Substitutions in a nanobody against a Thermotogota protein

The target was a nucleotidyltransferase domain-containing protein from Thermotogota.

Target sequence: MPVRSLDSSVMKWPSKKEIIEALKNWSDELFNDRNTLAVGYFGSYARGNYGVGSDLDVITIIKETNTPFEKRGINWGLFAIPVPVDLLIYTIDEWRKMKKEKSHFALKVEDEVVWLFKKADF

Starting nanobody, numbered sequentially along the chain: EVQLVESGGGLVQTGGSLRLSCTASGSISSFLLMGWYRQVPGTQYELVAGIWKTGRAAYEDSVKGRFTISRDNAKNTLYLQMNSLKPEDTGMYYCAGPSSGFSDPSWGQGTQVTVSS

This is the structural model for those sequences.
């Protein structure tokens, strides 16, 4: 349960509905990109236990990249999302490997992720 | 690889205007997102404005209402109209755009903008 309603700064913190609508608009721009296979959110917003100041955890699955994982975090049009975003970008091969190897992180994300879209070859 | 060349920078007084251009060596019509970035030496690159293939634009809060991004796919050119310039807008401005998704973006060499008080 959010605690936003108890604090004047919470009066300025966006609702979950506003945040997810902004994320959906962002993801719609990516849907037409051939390299993007899936976009979803996880973490406190997916579990429903977010609070004022919670970052939005976003996962994006792509076909391929030559960019090392640690350098993928360029701010890809996230200006329109009204909260800080932690954006994680994996290739489909990386994601499949993490799941096959039973990575604690991958299993936790799979358990809670809300996919905004998943393309057929995901 | 599409090559990008920035131009239009210069020295301008506070309150002045500049129009930056970014001309591509090939088609930009398929670029999902293009943007203008700036860097003050010794700092991280900061995305100033971005424009999606759909034409939807977004701006860093500090430039909203002062800067306008646009793209002309027929001329393979991205623009940044900068009005009401402030000393804190000083920096090297780069255009960039990935050819697809989250691939490595093509980057230009940059154009210097210097705003005097």
């Amino acid at each position: 349960m959010p605690v936003r309603s108890l604090d004047s700064s919470v009066m300025k913190w966006p609702s979950k509905k506003e945040i997810i609508e902004a994320l959906k608009n962002w993801s719609d721009e990516l849907f037409n990109d051939r390299n993007t296979l899936a976009v979803g959110y996880f973490g406190s917003y997916a579990r429903g236990n977010y609070g004022v100041g919670s970052d939005l955890d976003v996962i994006t699955i792509i076909k391929e990249t030559n960019t090392p994982f640690e350098k993928r975090g360029i701010n890809w049009g996230l200006f329109a999302i009204p909260v800080p975003v932690d954006l994680l970008i994996y290739t489909i091969d990386e994601w499949r490997k993490m799941k096959k190897e039973k990575s604690h992180f991958a299993l936790k994300v799979e358990d809670e992720v809300v996919w905004l879209f998943k393309k057929a070859d995901f | 690889e599409v090559q990008l060349v920035e131009s239009g920078g210069g020295l301008v007084q506070t309150g002045g205007s500049l129009r930056l251009s970014c001309t591509a060596s090939g088609s930009i019509s398929s670029f999902l997102l293009m943007g203008w970035y700036r860097q003050v030496p010794g700092t991280q690159y900061e995305l100033v404005a971005g424009i999606w293939k759909t034409g939807r634009a977004a701006y860093e809060d500090s430039v909203k209402g002062r800067f306008t991004i646009s793209r002309d796919n027929a001329k393979n050119t991205l623009y940044l109209q900068m009005n009401s310039l402030k000393p804190e807008d000083t920096g090297m401005y780069y255009c960039a755009g990935p050819s697809s998704g989250f691939s490595d973006p093509s980057w230009g060499q940059g154009t210097q903008v210097t705003v005097s008080s």

All structures were modelled, and every gain, loss or preservation of binding was computed rather than measured.

Trial 1 made the substitution T54F in the binder's CDR2, where T54 lay against target E29 and hydrogen-bonded to it. The predicted effect was strongly unfavorable for binding, and the starting design remained the reference, the best design so far. The variant could not be placed reliably on the target. Phenylalanine has no hydroxyl to offer E29, and its large nonpolar ring probably suited the acidic surroundings poorly.

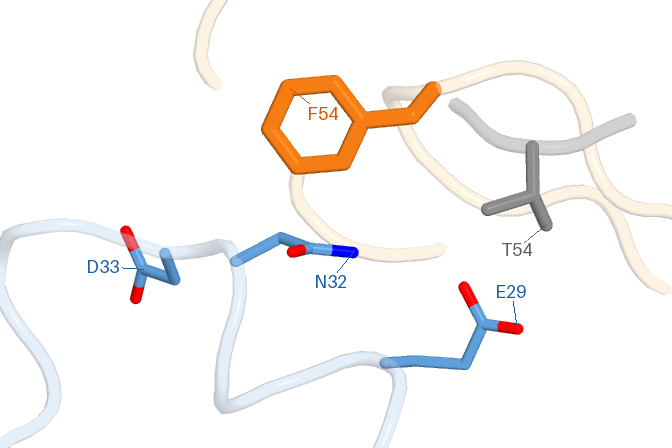
T54F near target E29, N32 and D33, with the old side chain in gray, the new one in orange and target residues in blue. The close-ups each come from a single predicted structure, whose polar contacts are dashed; only those that persist from model to model count as bonds in the text.

Trial 2 tested Y59I in CDR2, where the tyrosine only grazed target F79. In the calculations, it appeared to be neutral for binding and was not kept. Isoleucine made equally marginal contact, suggesting that neither side chain contributed much to the interface.

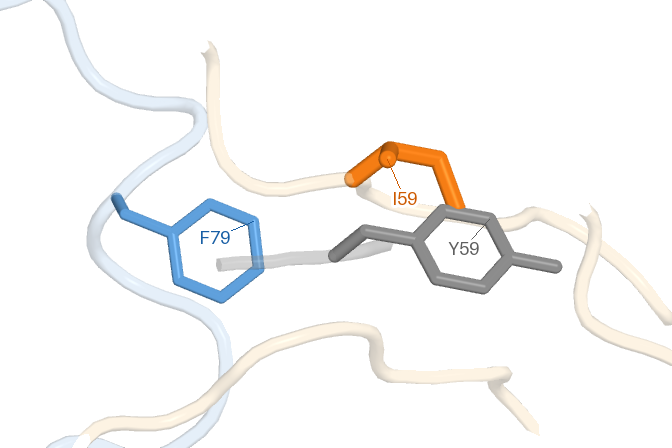
Y59I beside target F79.

Trial 3 introduced F102L in CDR3, where the phenylalanine rested on a largely hydrophobic patch formed by target W26, L30, T60, I62 and I89. The binder's predicted hold became tighter, and this design became the reference. L102 kept contact with W26 and L30 and reached target W76, both by packing and through a backbone hydrogen bond. Binder S100 gained a hydrogen bond to target N35, as did binder S103 and D104 to target T65. The smaller side chain may have let the loop settle more closely while still covering nonpolar surface.

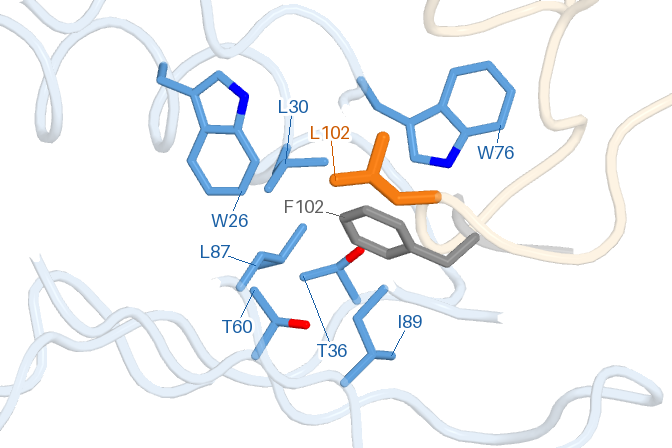
F102L among target W26, L30, T60, W76 and I89.

Trial 4 combined G97T+G101D+L102M in CDR3. G97 had brushed target W76, the backbone of G101 had hydrogen-bonded to target D33, and L102 had sat against target W26, L30 and W76. The set was predicted to be strongly affinity-reducing and was discarded. No dependable model of the complex emerged. An aspartate near D33 could have been repelled, or the loop may have needed its flexible glycines, but no single substitution could be blamed.

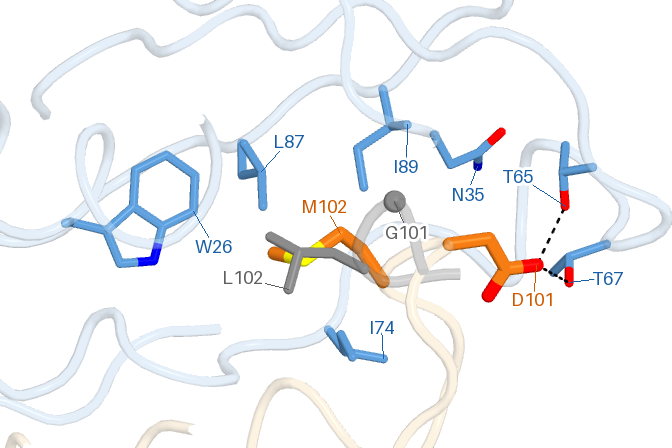
L102M and G101D with target residues including W26, N35, T65 and I89.

Trial 5 applied Y59I+P98Q+L102K. Y59 had skimmed target F79, P98 in CDR3 had leaned on target W76, and L102 had occupied the hydrophobic patch. The computed effect was unfavorable for binding, so the reference stood. The binder shifted: I59 had no consistent partner, Q98 met target N75, and K102 made a backbone hydrogen bond to target T67. Binder L32 reached target W76, while binder Y37 lost it. The cost of burying a charged lysine is a plausible cause, although it was not tested alone.

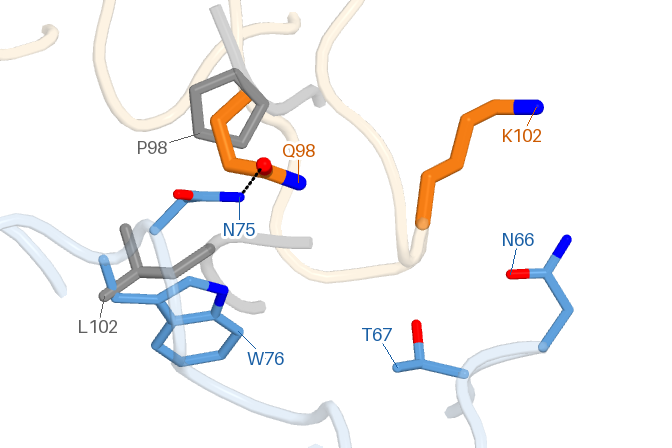
L102K and P98Q near target N66, T67, N75 and W76, with the old binder overlaid on the new pose.

Trial 6 made P98V, replacing the proline that lay against target W76. The substitution appeared to boost binding in the model and joined F102L in the reference. V98 itself had no persistent target contact, and binder L102 lost its packing with W76. Binder S103, however, gained a backbone hydrogen bond to target T67 and contact with target R72, while binder S100 now bonded to target N35 through its backbone. The benefit was probably indirect, since removing the proline ring relaxes a constraint on the loop.

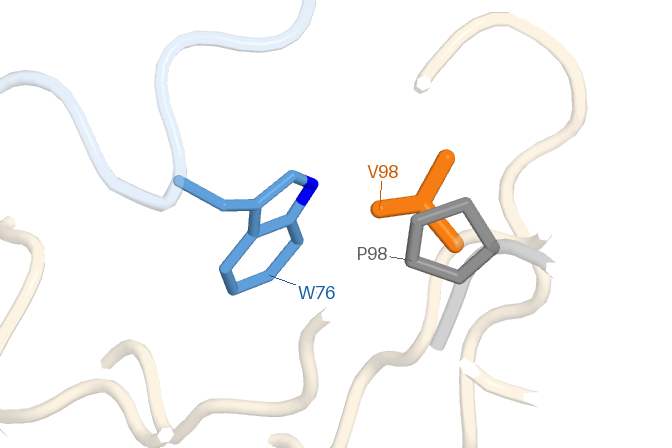
P98V beside target W76.

Trial 7 examined S103T in CDR3. The serine hydrogen-bonded to target T65 and, through its backbone, to T67, and it touched target R72 and I89. The modelled hold was neither tighter nor looser, and the reference was unchanged. T103 preserved these interactions and added packing against T65. Threonine retains the hydroxyl, and its extra methyl group apparently fitted without adding much.

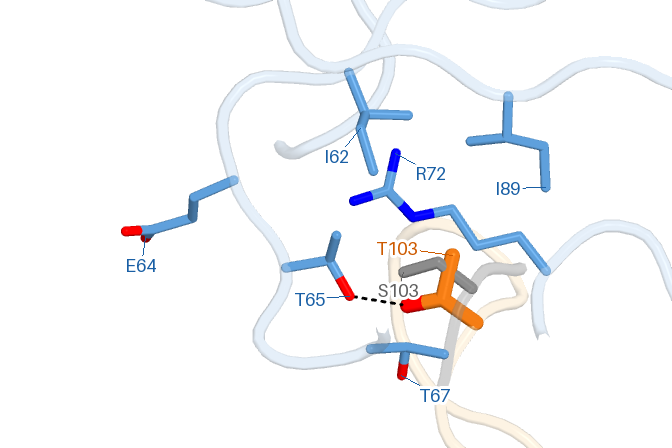
S103T among target T65, T67, R72 and I89.

Trial 8 tried S103H at the same serine, between target T65, T67, R72 and I89. The prediction classed it as affinity-reducing, and it was dropped. H103 hydrogen-bonded to T65 and T67 and contacted target I62, T65 and R72, but neighboring binder D104 lost its bonds to T65 and the T67 backbone. The larger ring seems to have made its own contacts at its neighbor's expense.

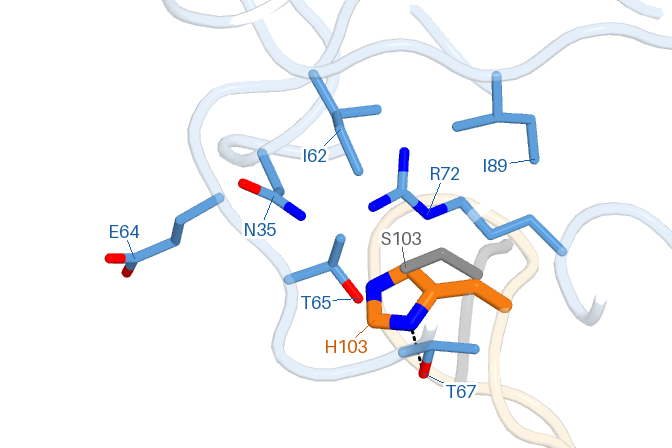
S103H among target I62, T65, T67 and R72.

Trial 9 combined L33I+A58V+S103T. L33 in CDR1 had rested on target W76, A58 in CDR2 on target F79, and S103 had engaged target T65, T67, R72 and I89. The predicted effect was favorable for binding, and all three substitutions entered the reference. I33 stayed on W76, V58 met target G77, and T103 kept the hydrogen bond to T65 while also packing against it. The binder's framework gained contacts too: Y37 with target I74, L47 with target N75, and E60 with target F79. The branched side chains may have improved the fit along this stretch. S103T had been neutral alone, which pointed toward the other substitutions or a joint effect.

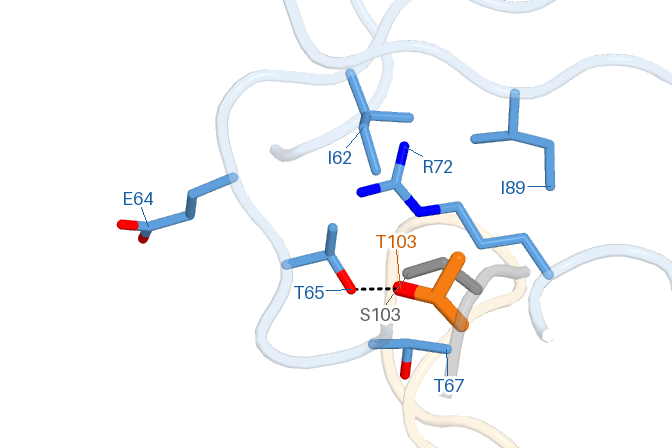
S103T with target I62, T65, T67, R72 and I89.

Trial 10 made L102S. In the current reference, the leucine contacted target W26, L30 and, once again, W76, with a backbone hydrogen bond to the last. By computation, the substitution appeared to compromise binding, and leucine was retained. The binder moved, leaving S102 with only a backbone hydrogen bond to target T67, and binder Y37 lost its interactions with target I74, N75 and W76. Serine was probably too small and polar to anchor the loop in the hydrophobic patch.

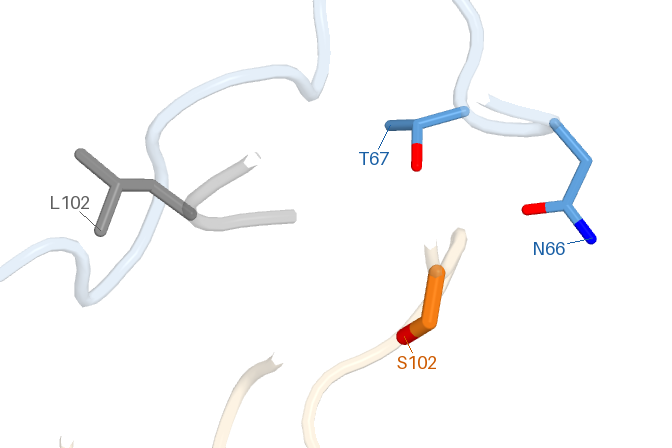
L102S near target N66 and T67, with the old binder overlaid on the new pose.

Trial 11 tested L102N, again replacing the leucine that sat on target W26, L30 and W76. The predicted hold was looser, and the reference stayed. The binder shifted here too, and N102 only brushed target T65 and T67. Because asparagine is close to leucine in size, the result suggested that this position needed nonpolar character as well as volume.

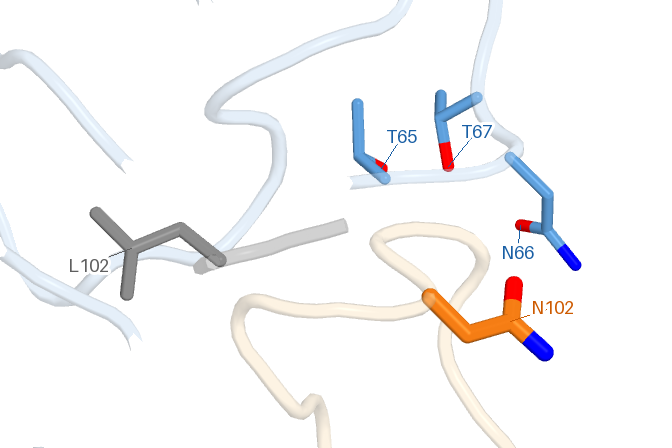
L102N near target T65, N66 and T67, with the old binder overlaid on the new pose.

Trial 12 used L102F to put the original residue in place of the leucine on target W26, L30 and W76. This was computed to be affinity-reducing and was not adopted. F102 touched target L30 and I89 but not W26 or W76, and binder Y37 and L47 lost contacts with target I74 and N75. In agreement with trial 3, hydrophobicity alone seemed insufficient, and a branched aliphatic side chain apparently fitted better than a flat ring.

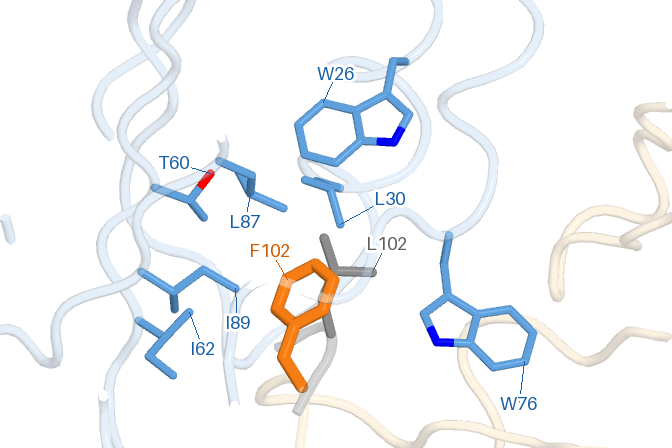
L102F among target W26, L30, W76 and I89.

Trial 13 introduced D104Y in CDR3. The aspartate lay against target N66 and formed a hydrogen-bond network with the side chains of target T65 and T67 and the backbone of N66 and T67. The modelled effect was strongly unfavorable for binding, so D104 was kept. Y104 found no stable partner, and the framework contacts with target I74 and N75 disappeared. A compact carboxylate can accept hydrogen bonds from closely spaced hydroxyl and amide groups, an arrangement that tyrosine presumably could not reproduce.

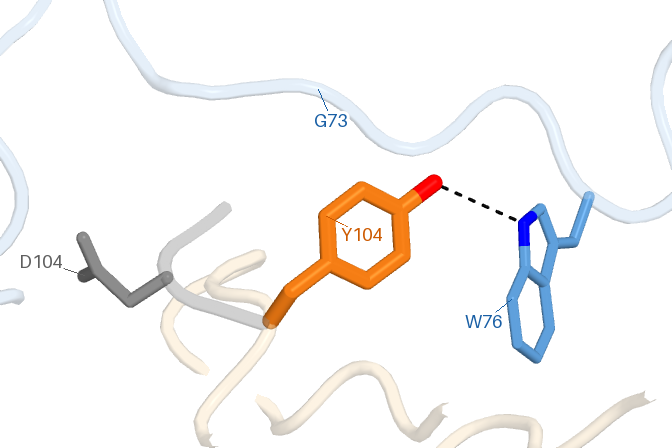
D104Y with target G73 and W76, with the old binder overlaid on the new pose.

Trial 14 applied I33V+Y59R+T103W. I33 had contacted target W76, Y59 had lain at the fringe of target F79, and T103 had fitted against target T65, R72 and I89. In the calculations, the combination appeared to compromise binding severely, and it was set aside. V33 and R59 kept similar contacts, but the binder shifted. W103 lost the bond to T65 and lay against target L30, I62, G73 and I89, with a main-chain hydrogen bond to G73. The bulky indole may have displaced the loop, though the other substitutions could also have contributed.

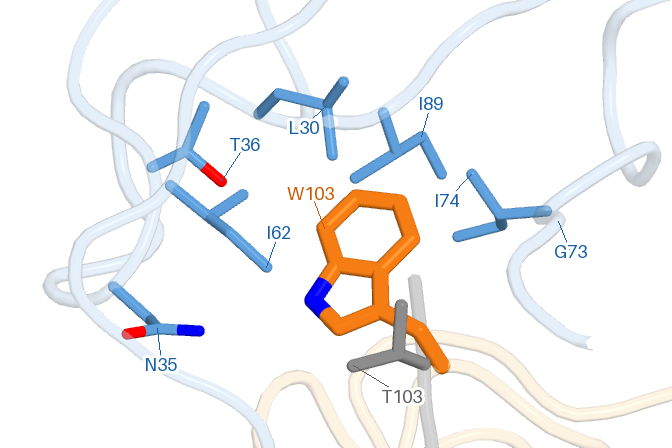
T103W among target L30, I62, G73 and I89.

Trial 15 made S100G in CDR3, where the serine touched and hydrogen-bonded to target N35. The expected hold on the target was about the same, and serine stayed in the reference. G100 bonded to N35 through its backbone, which may explain why the side chain was dispensable.

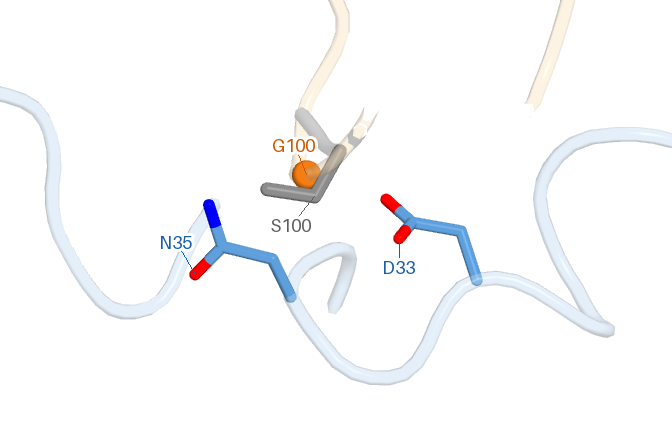
S100G near target D33 and N35.

Trial 16 tested V98I at a valine that, in the current reference, rested against target W76. It was predicted to be affinity-neutral and was not carried forward. I98 made the same contact, so the site apparently accepted either branched hydrophobic residue.

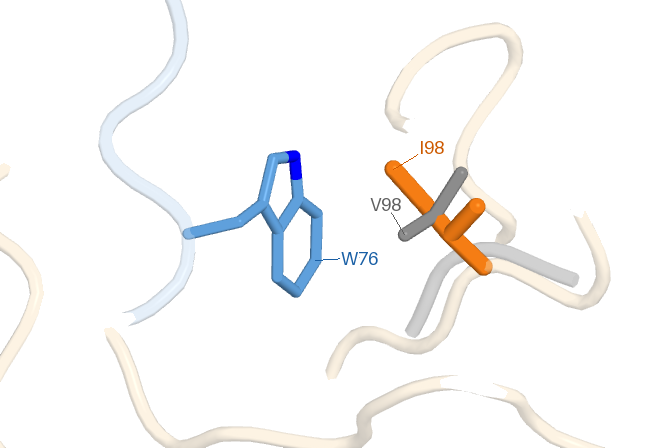
V98I beside target W76.

Trial 17 examined I33T, at the CDR1 isoleucine that lay on target W76. The computed effect was unfavorable for binding, and the reference was retained. T33 still touched W76, but binder L32 lost target L30, and binder Y37 lost its packing with target I74 and its bond to the N75 backbone. A smaller, more polar side chain probably made a poorer partner for the indole ring and unsettled the surrounding fit.

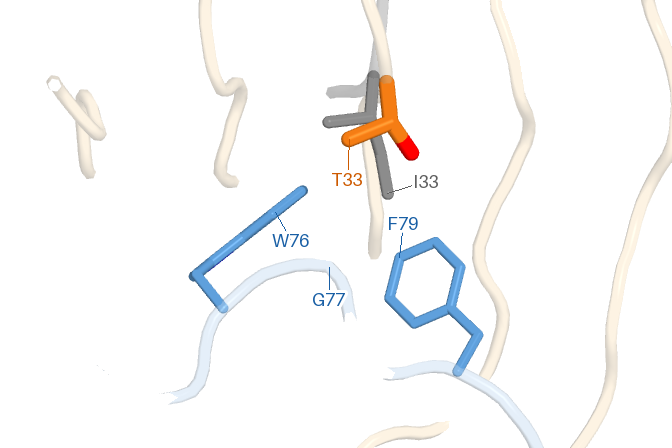
I33T near target W76, G77 and F79.

The best design overall was that of trial 9, carrying L33I+A58V+P98V+F102L+S103T. It was predicted to bind far better than the starting nanobody, with moderate confidence in the modelled interface.

Final sequence: EVQLVESGGGLVQTGGSLRLSCTASGSISSFLIMGWYRQVPGTQYELVAGIWKTGRAVYEDSVKGRFTISRDNAKNTLYLQMNSLKPEDTGMYYCAGVSSGLTDPSWGQGTQVTVSS

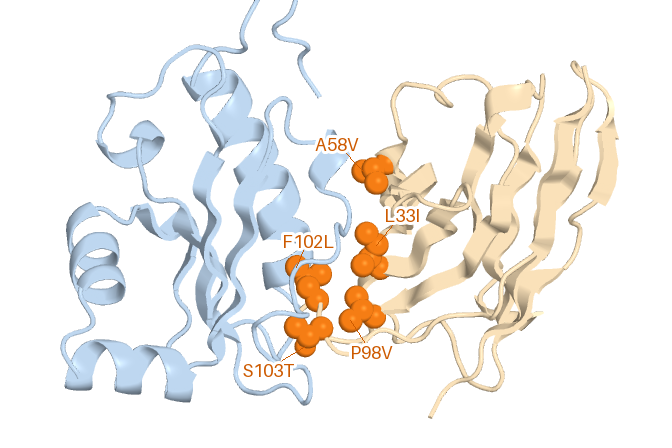
The whole final complex, with the target in pale blue, the binder in pale orange and the side chains that differ from the start as orange spheres.

Taken together, the predictions favored medium-sized aliphatic side chains against target W26, L30 and W76. The clearest case was binder position 102, where leucine outperformed phenylalanine, serine and asparagine. Around W76, binder position 33 favored isoleucine over threonine, and position 98 favored valine over proline, with isoleucine serving about as well as valine. Binder V58 arrived only as part of a combination. Binder L32, Y37, L47 and W52 supplied further packing but were never varied.

Around this core, the predictions favored compact polar residues: binder T54 at target E29, beside a salt bridge from binder R56; serine or threonine at binder position 103, facing target T65; and binder D104 against target T65 to T67. Binder positions 59 and 100 tolerated the single substitutions tried. The changes to avoid, by these predictions, were polar residues at position 102 and bulky rings at positions 54, 102, 103 and 104.